User: The target is bacterial 4-hydroxybenzoate synthetase.

Target sequence: MIQSTLIERNEIIKVLPVNEILLEDNSLSLFQKTLLVTDGTVTDLLRLYTHKDITVKKITQEMALSGSKESKLCENETPILRREIFLGHENENYVYANSTFIFENMSQKCQDALIETDRPIGHLWKEEKIDTYRDIIEIRIELCDSLAPFFNVEQGTRFLARTYIISNNLKILGMITEKFPISYFNQ

Starting minibinder: SKFRRFMRRYLPKLNTSGHRLFLKFLREVRAIVDDDDDDDDRRSRREEARSLLKQVLKESGDDDDADDDDAEEIIEEFLEFYRRRRRRR

This is the structural model for those sequences.
């Protein structure tokens, strides 16, 4: 469980349209924009940028039956996996991810790997040669004071966030929200 | 219902072993609905599903005392869930 200290603010500051990111001159770096709009594997992009082996660090993982929060993804009472991770190297965290996965739309091998390993899910789908479509739902600037200590940034630091749905052959595999401090990847 | 209470109370408490057992349970129940098995194979899958569910409850660490009627109710809820989805496909 990620804990907070003092007065914490976790709130959306601004929604960024994808066209604004793609077409307008703004203060975001090329790599920040790449992470926000990529249809590729975030883990691999982080490896390219940092030249470090990037691993999944599980924070929480729970099975549940879906409810109203997952109404965009599946019908009520569908078995799902919720998890939180950091993507990082050793003591450094680069990206936070909060995910919901729909087990029934995944292969048994992928289901088993999700439960039993710390492998990035994008690599699992790539091994199975599954064509994935990533539909970006929203890109945001947020205050994420609960996450700030884990990135060694000050309270009040703005985070860049995106939420997308991943599907294969019209079947939803999951929904992922990724976040990182706006001070990261500035160069 | 006993089904909702089970899902809300016990699923979040499962460790990795419990998650693995629950996935095996779901696969057995789904196979009862999806596979074109004879009656003996369906009965065998139902027996296995019941055994797996009892192991899941044991792994939750909360209560080892789930009776056969509770397990059967949970199995029937999942069977109905998968039957509804099969009809829509």
């Amino acid at each position: 469980m990620i804990q907070s200290t003092l007065i914490e603010r976790n709130e959306i500051i601004k929604v960024l349209p994808v066209n604004e990111i793609l077409l307008e001159d703004n203060s975001l770096s090329l790599f920040q924009k790449t992470l926000l709009v990529t249809d590729g594997t975030v883990t691999d992009l982080l490896r390219l940028y940092t030249h470090k082996d990037i691993t999944v660090k599980k924070i929480t993982q729970e099975m549940a039956l879906s409810g109203s929060k997952e109404s965009k993804l599946c019908e009520n009472e569908t078995p799902i996996l919720r998890r939180e991770i950091f993507l990082g190297h050793e003591n450094e965290n680069y990206v936070y991810a909060n995910s919901t996965f729909i087990f029934e739309n995944m292969s048994q091998k992928c289901q088993d790997a999700l439960i039993e390993t710390d492998r990035p899910i994008g690599h699992l789908w790539k091994e199975e040669k599954i064509d994935t479509y990533r539909d970006i739902i929203e890109i945001r600037i947020e205050l994420c004071d609960s996450l700030a200590p884990f990135f060694n940034v000050e309270q009040g630091t703005r985070f860049l966030a995106r939420t997308y749905i991943i599907s294969n052959n019209l079947k939803i595999l999951g929904m992922i929200t990724e976040k990182f401090p706006i001070s990261y990847f500035n160069q | 219902s006993k089904f909702r209470r089970f899902m809300r109370r016990y699923l979040p408490k499962l460790n990795t072993s419990g998650h693995r057992l629950f996935l095996k349970f779901l696969r057995e129940v789904r196979a009862i609905v999806d596979d074109d098995d004879d009656d003996d194979d369906r009965r065998s899958r139902r027996e296995e599903a019941r055994s797996l569910l009892k192991q899941v409850l044991k792994e939750s660490g909360d209560d080892d005392d789930a009776d056969d009627d509770d397990a059967e109710e949970i199995i029937e809820e999942f069977l109905e869930f998968y039957r509804r989805r099969r009809r829509r496909r």

All structures and binding outcomes here come from computation rather than measurement.

Is the binder worse after p.Tyr82Leu than the starting baseline?

Model: Yes, it is predicted to bind worse. Tyr82, in binder helix 4, only grazes the target's Pro79 and Glu104, yet the leucine variant has no reliable placement. Such light contacts do not explain the loss.

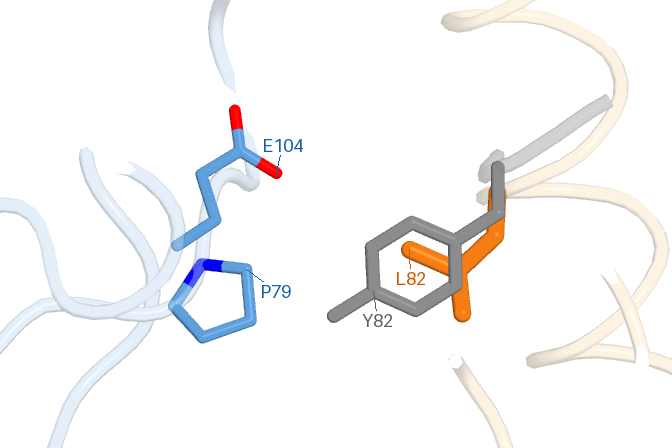
Close-up of p.Tyr82Leu near Pro79 and Glu104, with the old side chain gray, the new one orange and target residues blue. Each close-up shows one of several predicted models, with close polar atoms joined by dashes; the discussion ignores those that don't recur across predictions.

User: How does predicted affinity change with p.Phe78Arg?

Model: It holds steady, so the baseline stays. This helix 4 position trades packing on the target's Leu65 for a hydrogen bond to the Glu77 backbone. Binder Tyr82 engages target Glu104 while Leu23 and Phe81 shed some packing, so gains and losses may cancel.

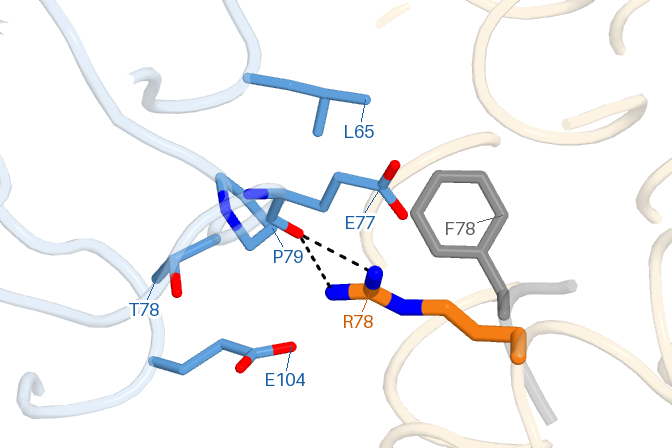
The p.Phe78Arg swap with target Leu65 and Glu77.

User: Should I prioritize p.Arg27Asn?

Model: No, predicted binding falls. Arg27, in helix 2, hydrogen-bonds to the target's Gln111 and Gln108 backbone, packs against Gln108 and forms a salt bridge with Asp112. Asparagine, probably too short and lacking the charge, leaves the binding position uncertain.

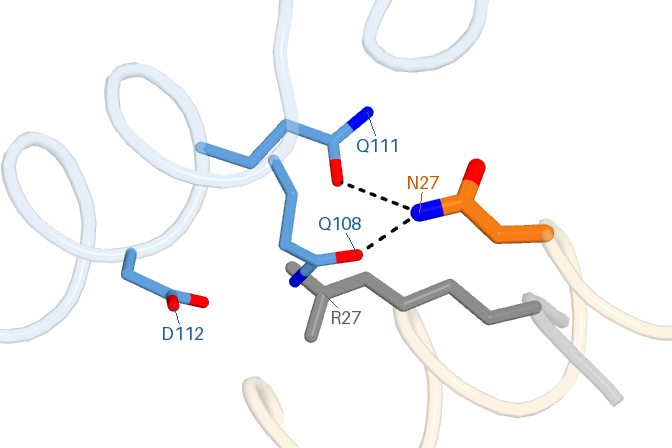
The p.Arg27Asn swap with target Gln108, Gln111 and Asp112.

User: Is p.Arg4Lys favourable or unfavourable?

Model: Neither; it looks neutral in the prediction and is not kept. Arg4, in helix 1, rests against the target's Glu77, which lysine only brushes. That contact seems to contribute little.

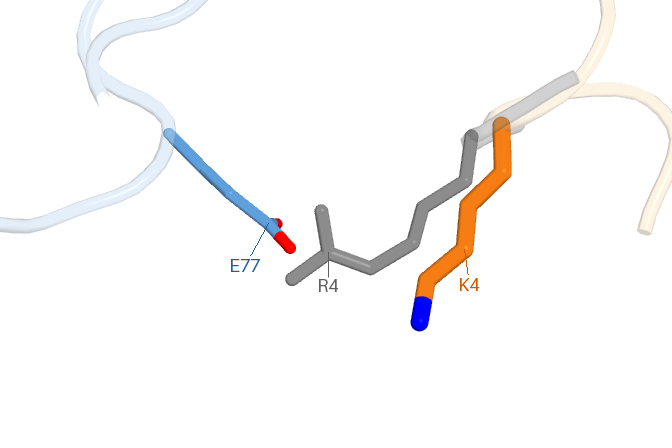
The p.Arg4Lys swap with target Glu77.

User: Would you expect p.Arg27Ser to destabilise the complex?

Model: Yes, it is likely destabilised, and no dependable arrangement emerges. Serine can hydrogen-bond, but presumably cannot span the target's Gln108, Gln111 and Asp112 as arginine does.

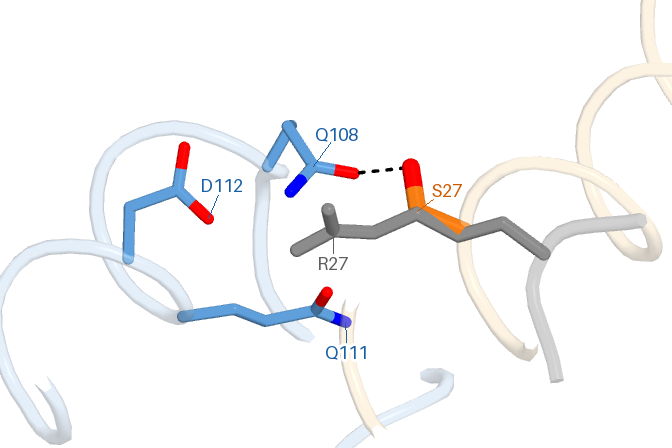
The p.Arg27Ser swap with target Gln108, Gln111 and Asp112.

User: What happens to affinity with p.Arg20Lys?

Model: Predicted affinity holds steady, and the baseline is unchanged. Arg20, in helix 2, forms a salt bridge with the target's Glu116, whereas lysine simply lies against it. The bridge appears dispensable, at least while the positive charge remains.

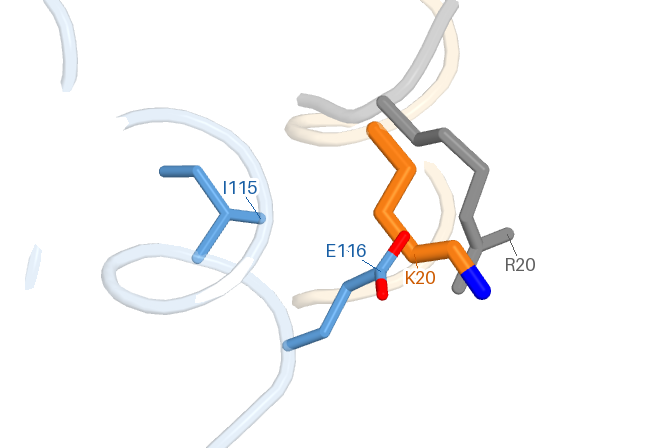
The p.Arg20Lys swap with target Ile115 and Glu116.

User: Does p.Phe22Gln make a worse binder than the baseline?

Model: Yes, modelled binding is worse. Phe22, in helix 2, packs against the target's Met63, and with glutamine the binder cannot be placed with confidence. A polar amide is probably a poor substitute for a ring against that greasy side chain.

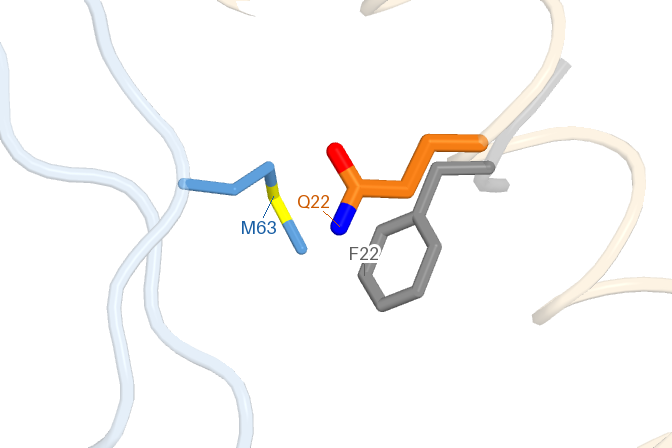
The p.Phe22Gln swap with target Met63.

User: Describe the change in predicted affinity from p.Arg85Lys.

Model: It rises, and this becomes the baseline. Arg85, in helix 4, forms salt bridges with the target's Glu75 and Glu104. Lysine still packs on Glu75 but bridges only to Glu104, now packing there too. Its compact charged tip may fit better between these acids.

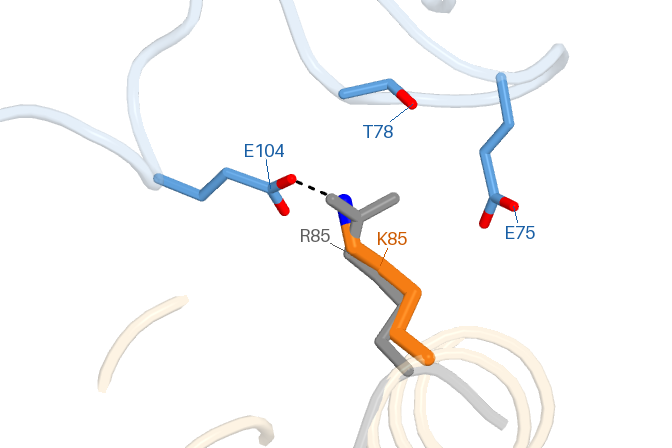
The p.Arg85Lys swap with target Glu75, Thr78 and Glu104.

User: Is p.Phe22Met worth prioritizing?

Model: No, predicted binding falls sharply. The ring that lies against the target's Met63 is gone, and no trustworthy pose remains. Methionine is hydrophobic, so greasiness alone seems insufficient; the ring's bulk and rigidity may matter.

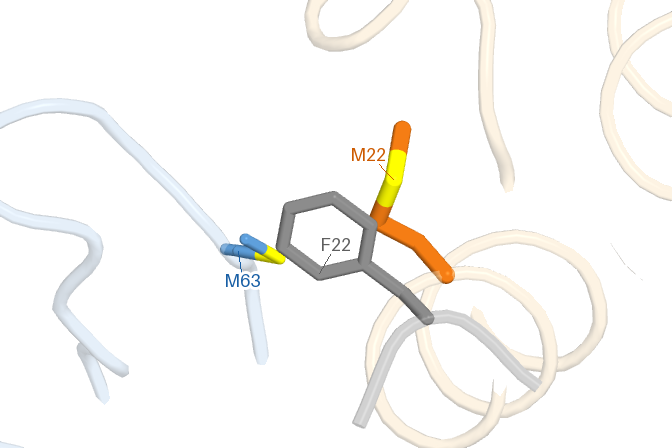
The p.Phe22Met swap with target Met63.

User: State whether p.Arg27Leu is favourable or unfavourable.

Model: It is predicted to be strongly unfavourable, with the binder's placement unresolved. Leucine cannot reproduce arginine's hydrogen bond to the target's Gln111 or its salt bridge with Asp112, which likely explains the drop.

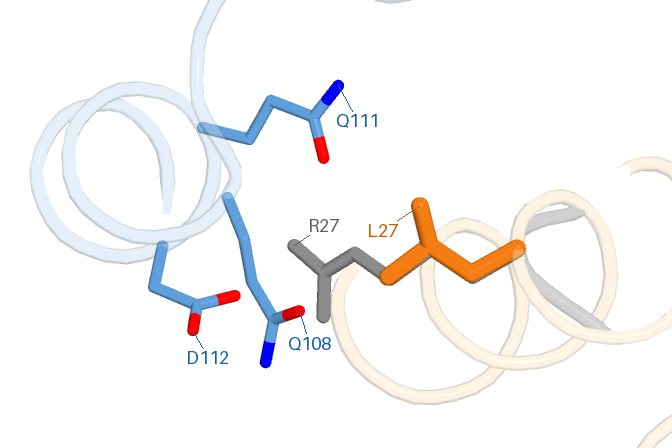
The p.Arg27Leu variant laid onto the earlier design's pose, with target Gln108, Gln111 and Asp112.

User: Would p.Phe81Leu destabilise the complex?

Model: Yes, that is the prediction. Phe81, in helix 4, covers the target's Glu75, Glu77, Thr78 and Pro79, while leucine reaches only Glu77. Binder Phe78 also loses target Leu65, among other shifts. New polar contacts from binder Arg84 and Lys85 apparently cannot replace the ring's broad coverage.

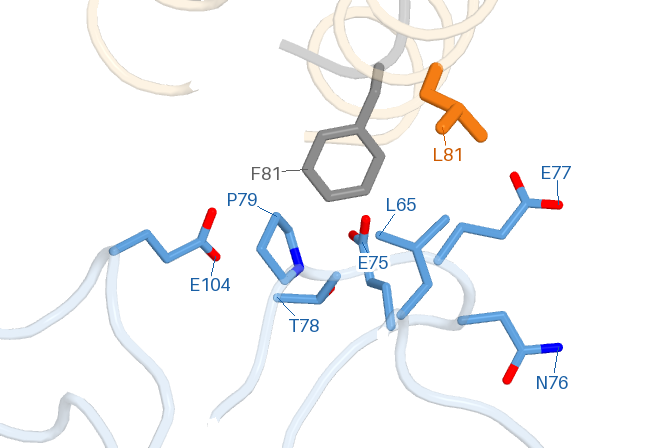
The p.Phe81Leu swap with target Glu75, Glu77, Thr78 and Pro79.

User: What does p.His19Gln do to affinity?

Model: Predicted affinity rises, and the swap joins Lys85 in the baseline. His19, in helix 2, packs against the target's Gln61, Met63 and Ile115. Glutamine keeps the Met63 and Ile115 packing and hydrogen-bonds to Gln61, including its backbone. The flexible amide probably suits this strand's polar groups better.

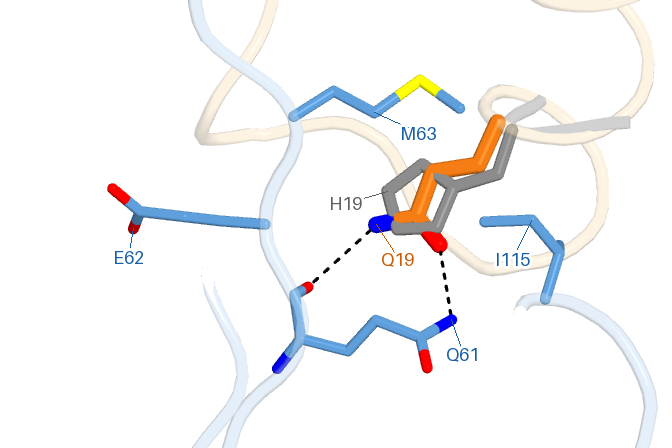
The p.His19Gln swap with target Gln61, Met63 and Ile115.

User: Is the binder worse after p.Arg8Tyr?

Model: No, it is predicted to bind about the same, and Arg8 stays. This helix 1 arginine forms a salt bridge with the target's Glu77, while tyrosine makes no lasting contact. Binder Phe3 and Met7 gain packing on target Leu65, perhaps compensating.

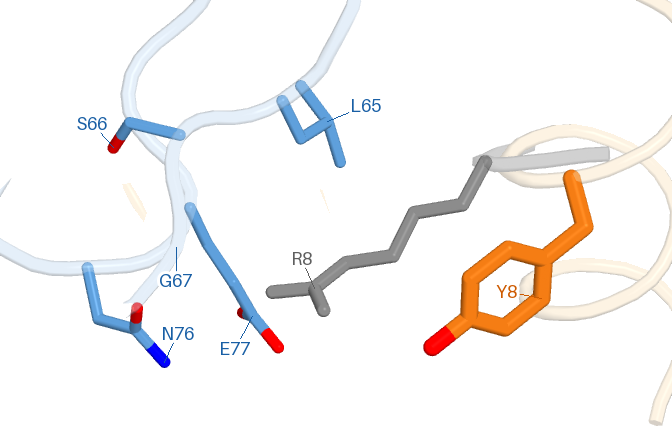
The p.Arg8Tyr swap with target Leu65, Ser66 and Glu77.

User: How does predicted affinity respond to p.Leu23His?

Model: It falls steeply. Leu23, in helix 2, nestles against the target's Met63, Phe103 and Gln111, and the histidine variant finds no convincing pose. A polar ring probably fits this largely hydrophobic patch badly.

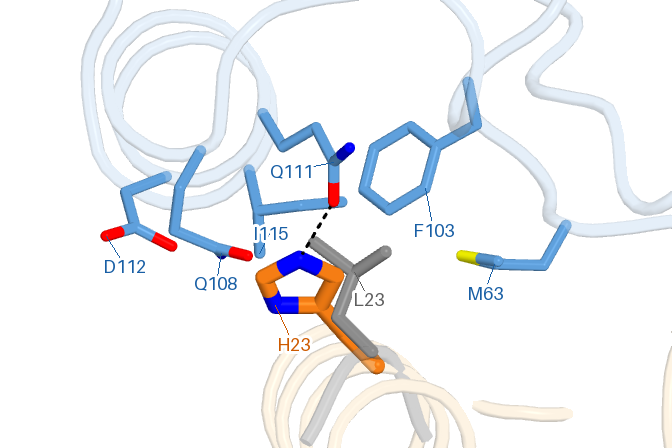
The p.Leu23His swap with target Met63, Phe103 and Gln111.

User: Should I prioritize p.Tyr82Phe?

Model: No, predicted binding falls. Tyrosine skims the target's Pro79 and Glu104, phenylalanine skims only Glu104, and binder Phe81 loses its packing on target Glu77. Both leucine and phenylalanine lack the hydroxyl, which suggests it matters, though the contacts do not show how.

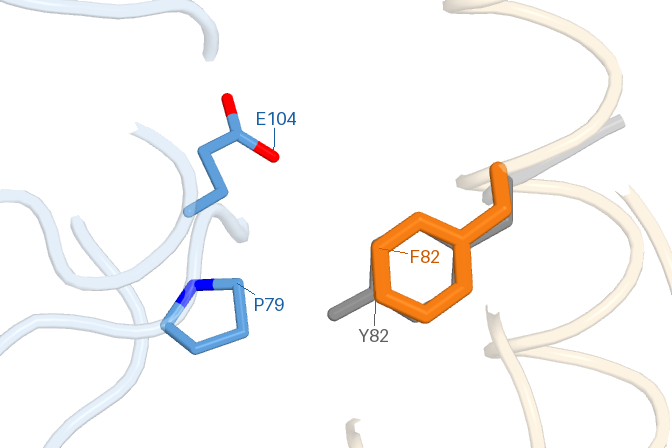
The p.Tyr82Phe swap with target Pro79 and Glu104.

User: Is p.Arg27Phe favourable or unfavourable?

Model: Strongly unfavourable, according to the prediction. The ring still packs on the target's Gln108, but the Gln111 hydrogen bond and Asp112 salt bridge vanish. As asparagine, serine and leucine also lose ground, this site seems to need both reach and positive charge.

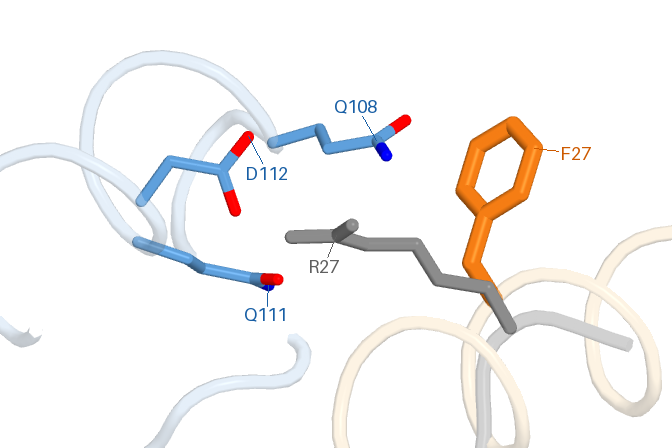
The p.Arg27Phe swap with target Gln108, Gln111 and Asp112.

User: Do you expect p.Arg4Phe to destabilise the complex?

Model: No, it is likely stabilised, and the swap enters the baseline. Arg4 now has both packing and a salt bridge with the target's Glu77. Phenylalanine gives up the bridge but packs on Leu65 as well as Glu77. With lysine making no difference earlier, hydrophobic coverage seems more useful here than charge.

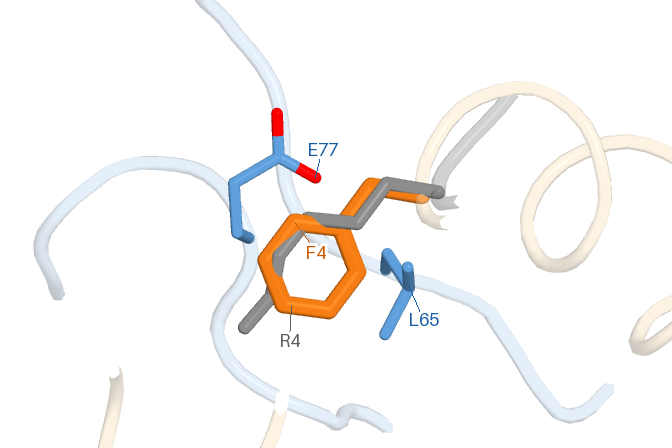
The p.Arg4Phe swap with target Leu65 and Glu77.

User: What happens to affinity when p.Leu23Asp is introduced?

Model: Predicted affinity drops heavily. Leucine packs against the target's Phe103 and Gln111, while aspartate leaves the complex without a reliable pose. As with histidine, polarity probably clashes with this patch, and burying a charge would be especially costly.

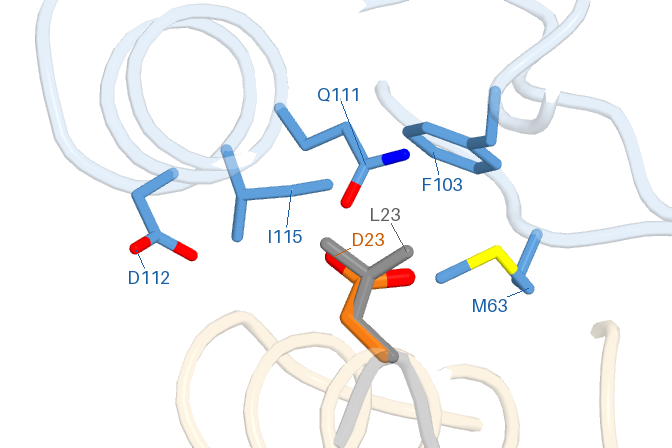
The p.Leu23Asp variant laid onto the earlier design's pose, with target Met63, Phe103 and Gln111.

User: Which design is best overall, and what does this target want?

Model: The best carries p.Arg85Lys, p.His19Gln and p.Arg4Phe. It is predicted to bind far better than the start, with a confidently modelled interface.

Final sequence: SKFFRFMRRYLPKLNTSGQRLFLKFLREVRAIVDDDDDDDDRRSRREEARSLLKQVLKESGDDDDADDDDAEEIIEEFLEFYRRKRRRR

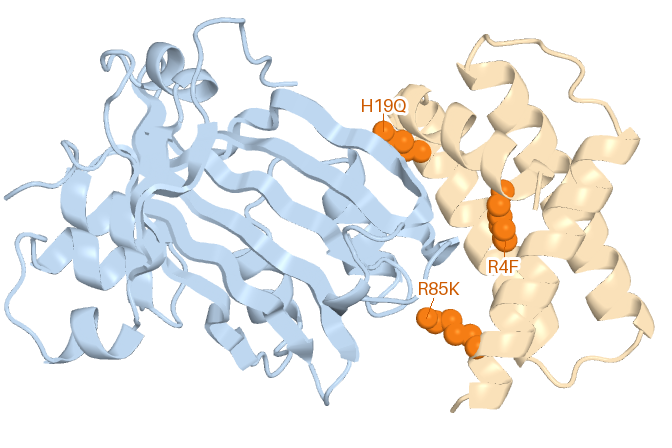
The whole final complex, with the target pale blue, the binder pale orange and the changed side chains as orange spheres.

The predictions favor hydrophobic packing flanked by well-placed polar groups. On binder helix 2, they favor aromatic Phe22 against target Met63, nonpolar Leu23 against Phe103, long, positive Arg27 reaching Gln111 and Asp112, and the Gln19 amide bonding to Gln61. On helix 4, they favor the broad Phe81 ring over the target's Glu75 to Pro79 stretch, tyrosine at 82, and Lys85 paired with Glu104. On helix 1, they favor Phe4 against target Leu65.

Binder positions 8, 20 and 78 tolerate the swaps tried, without predicted gain. The changes to avoid are polar residues at 23, uncharged ones at 27, loss of the ring at 22 or 81, and loss of the hydroxyl at 82.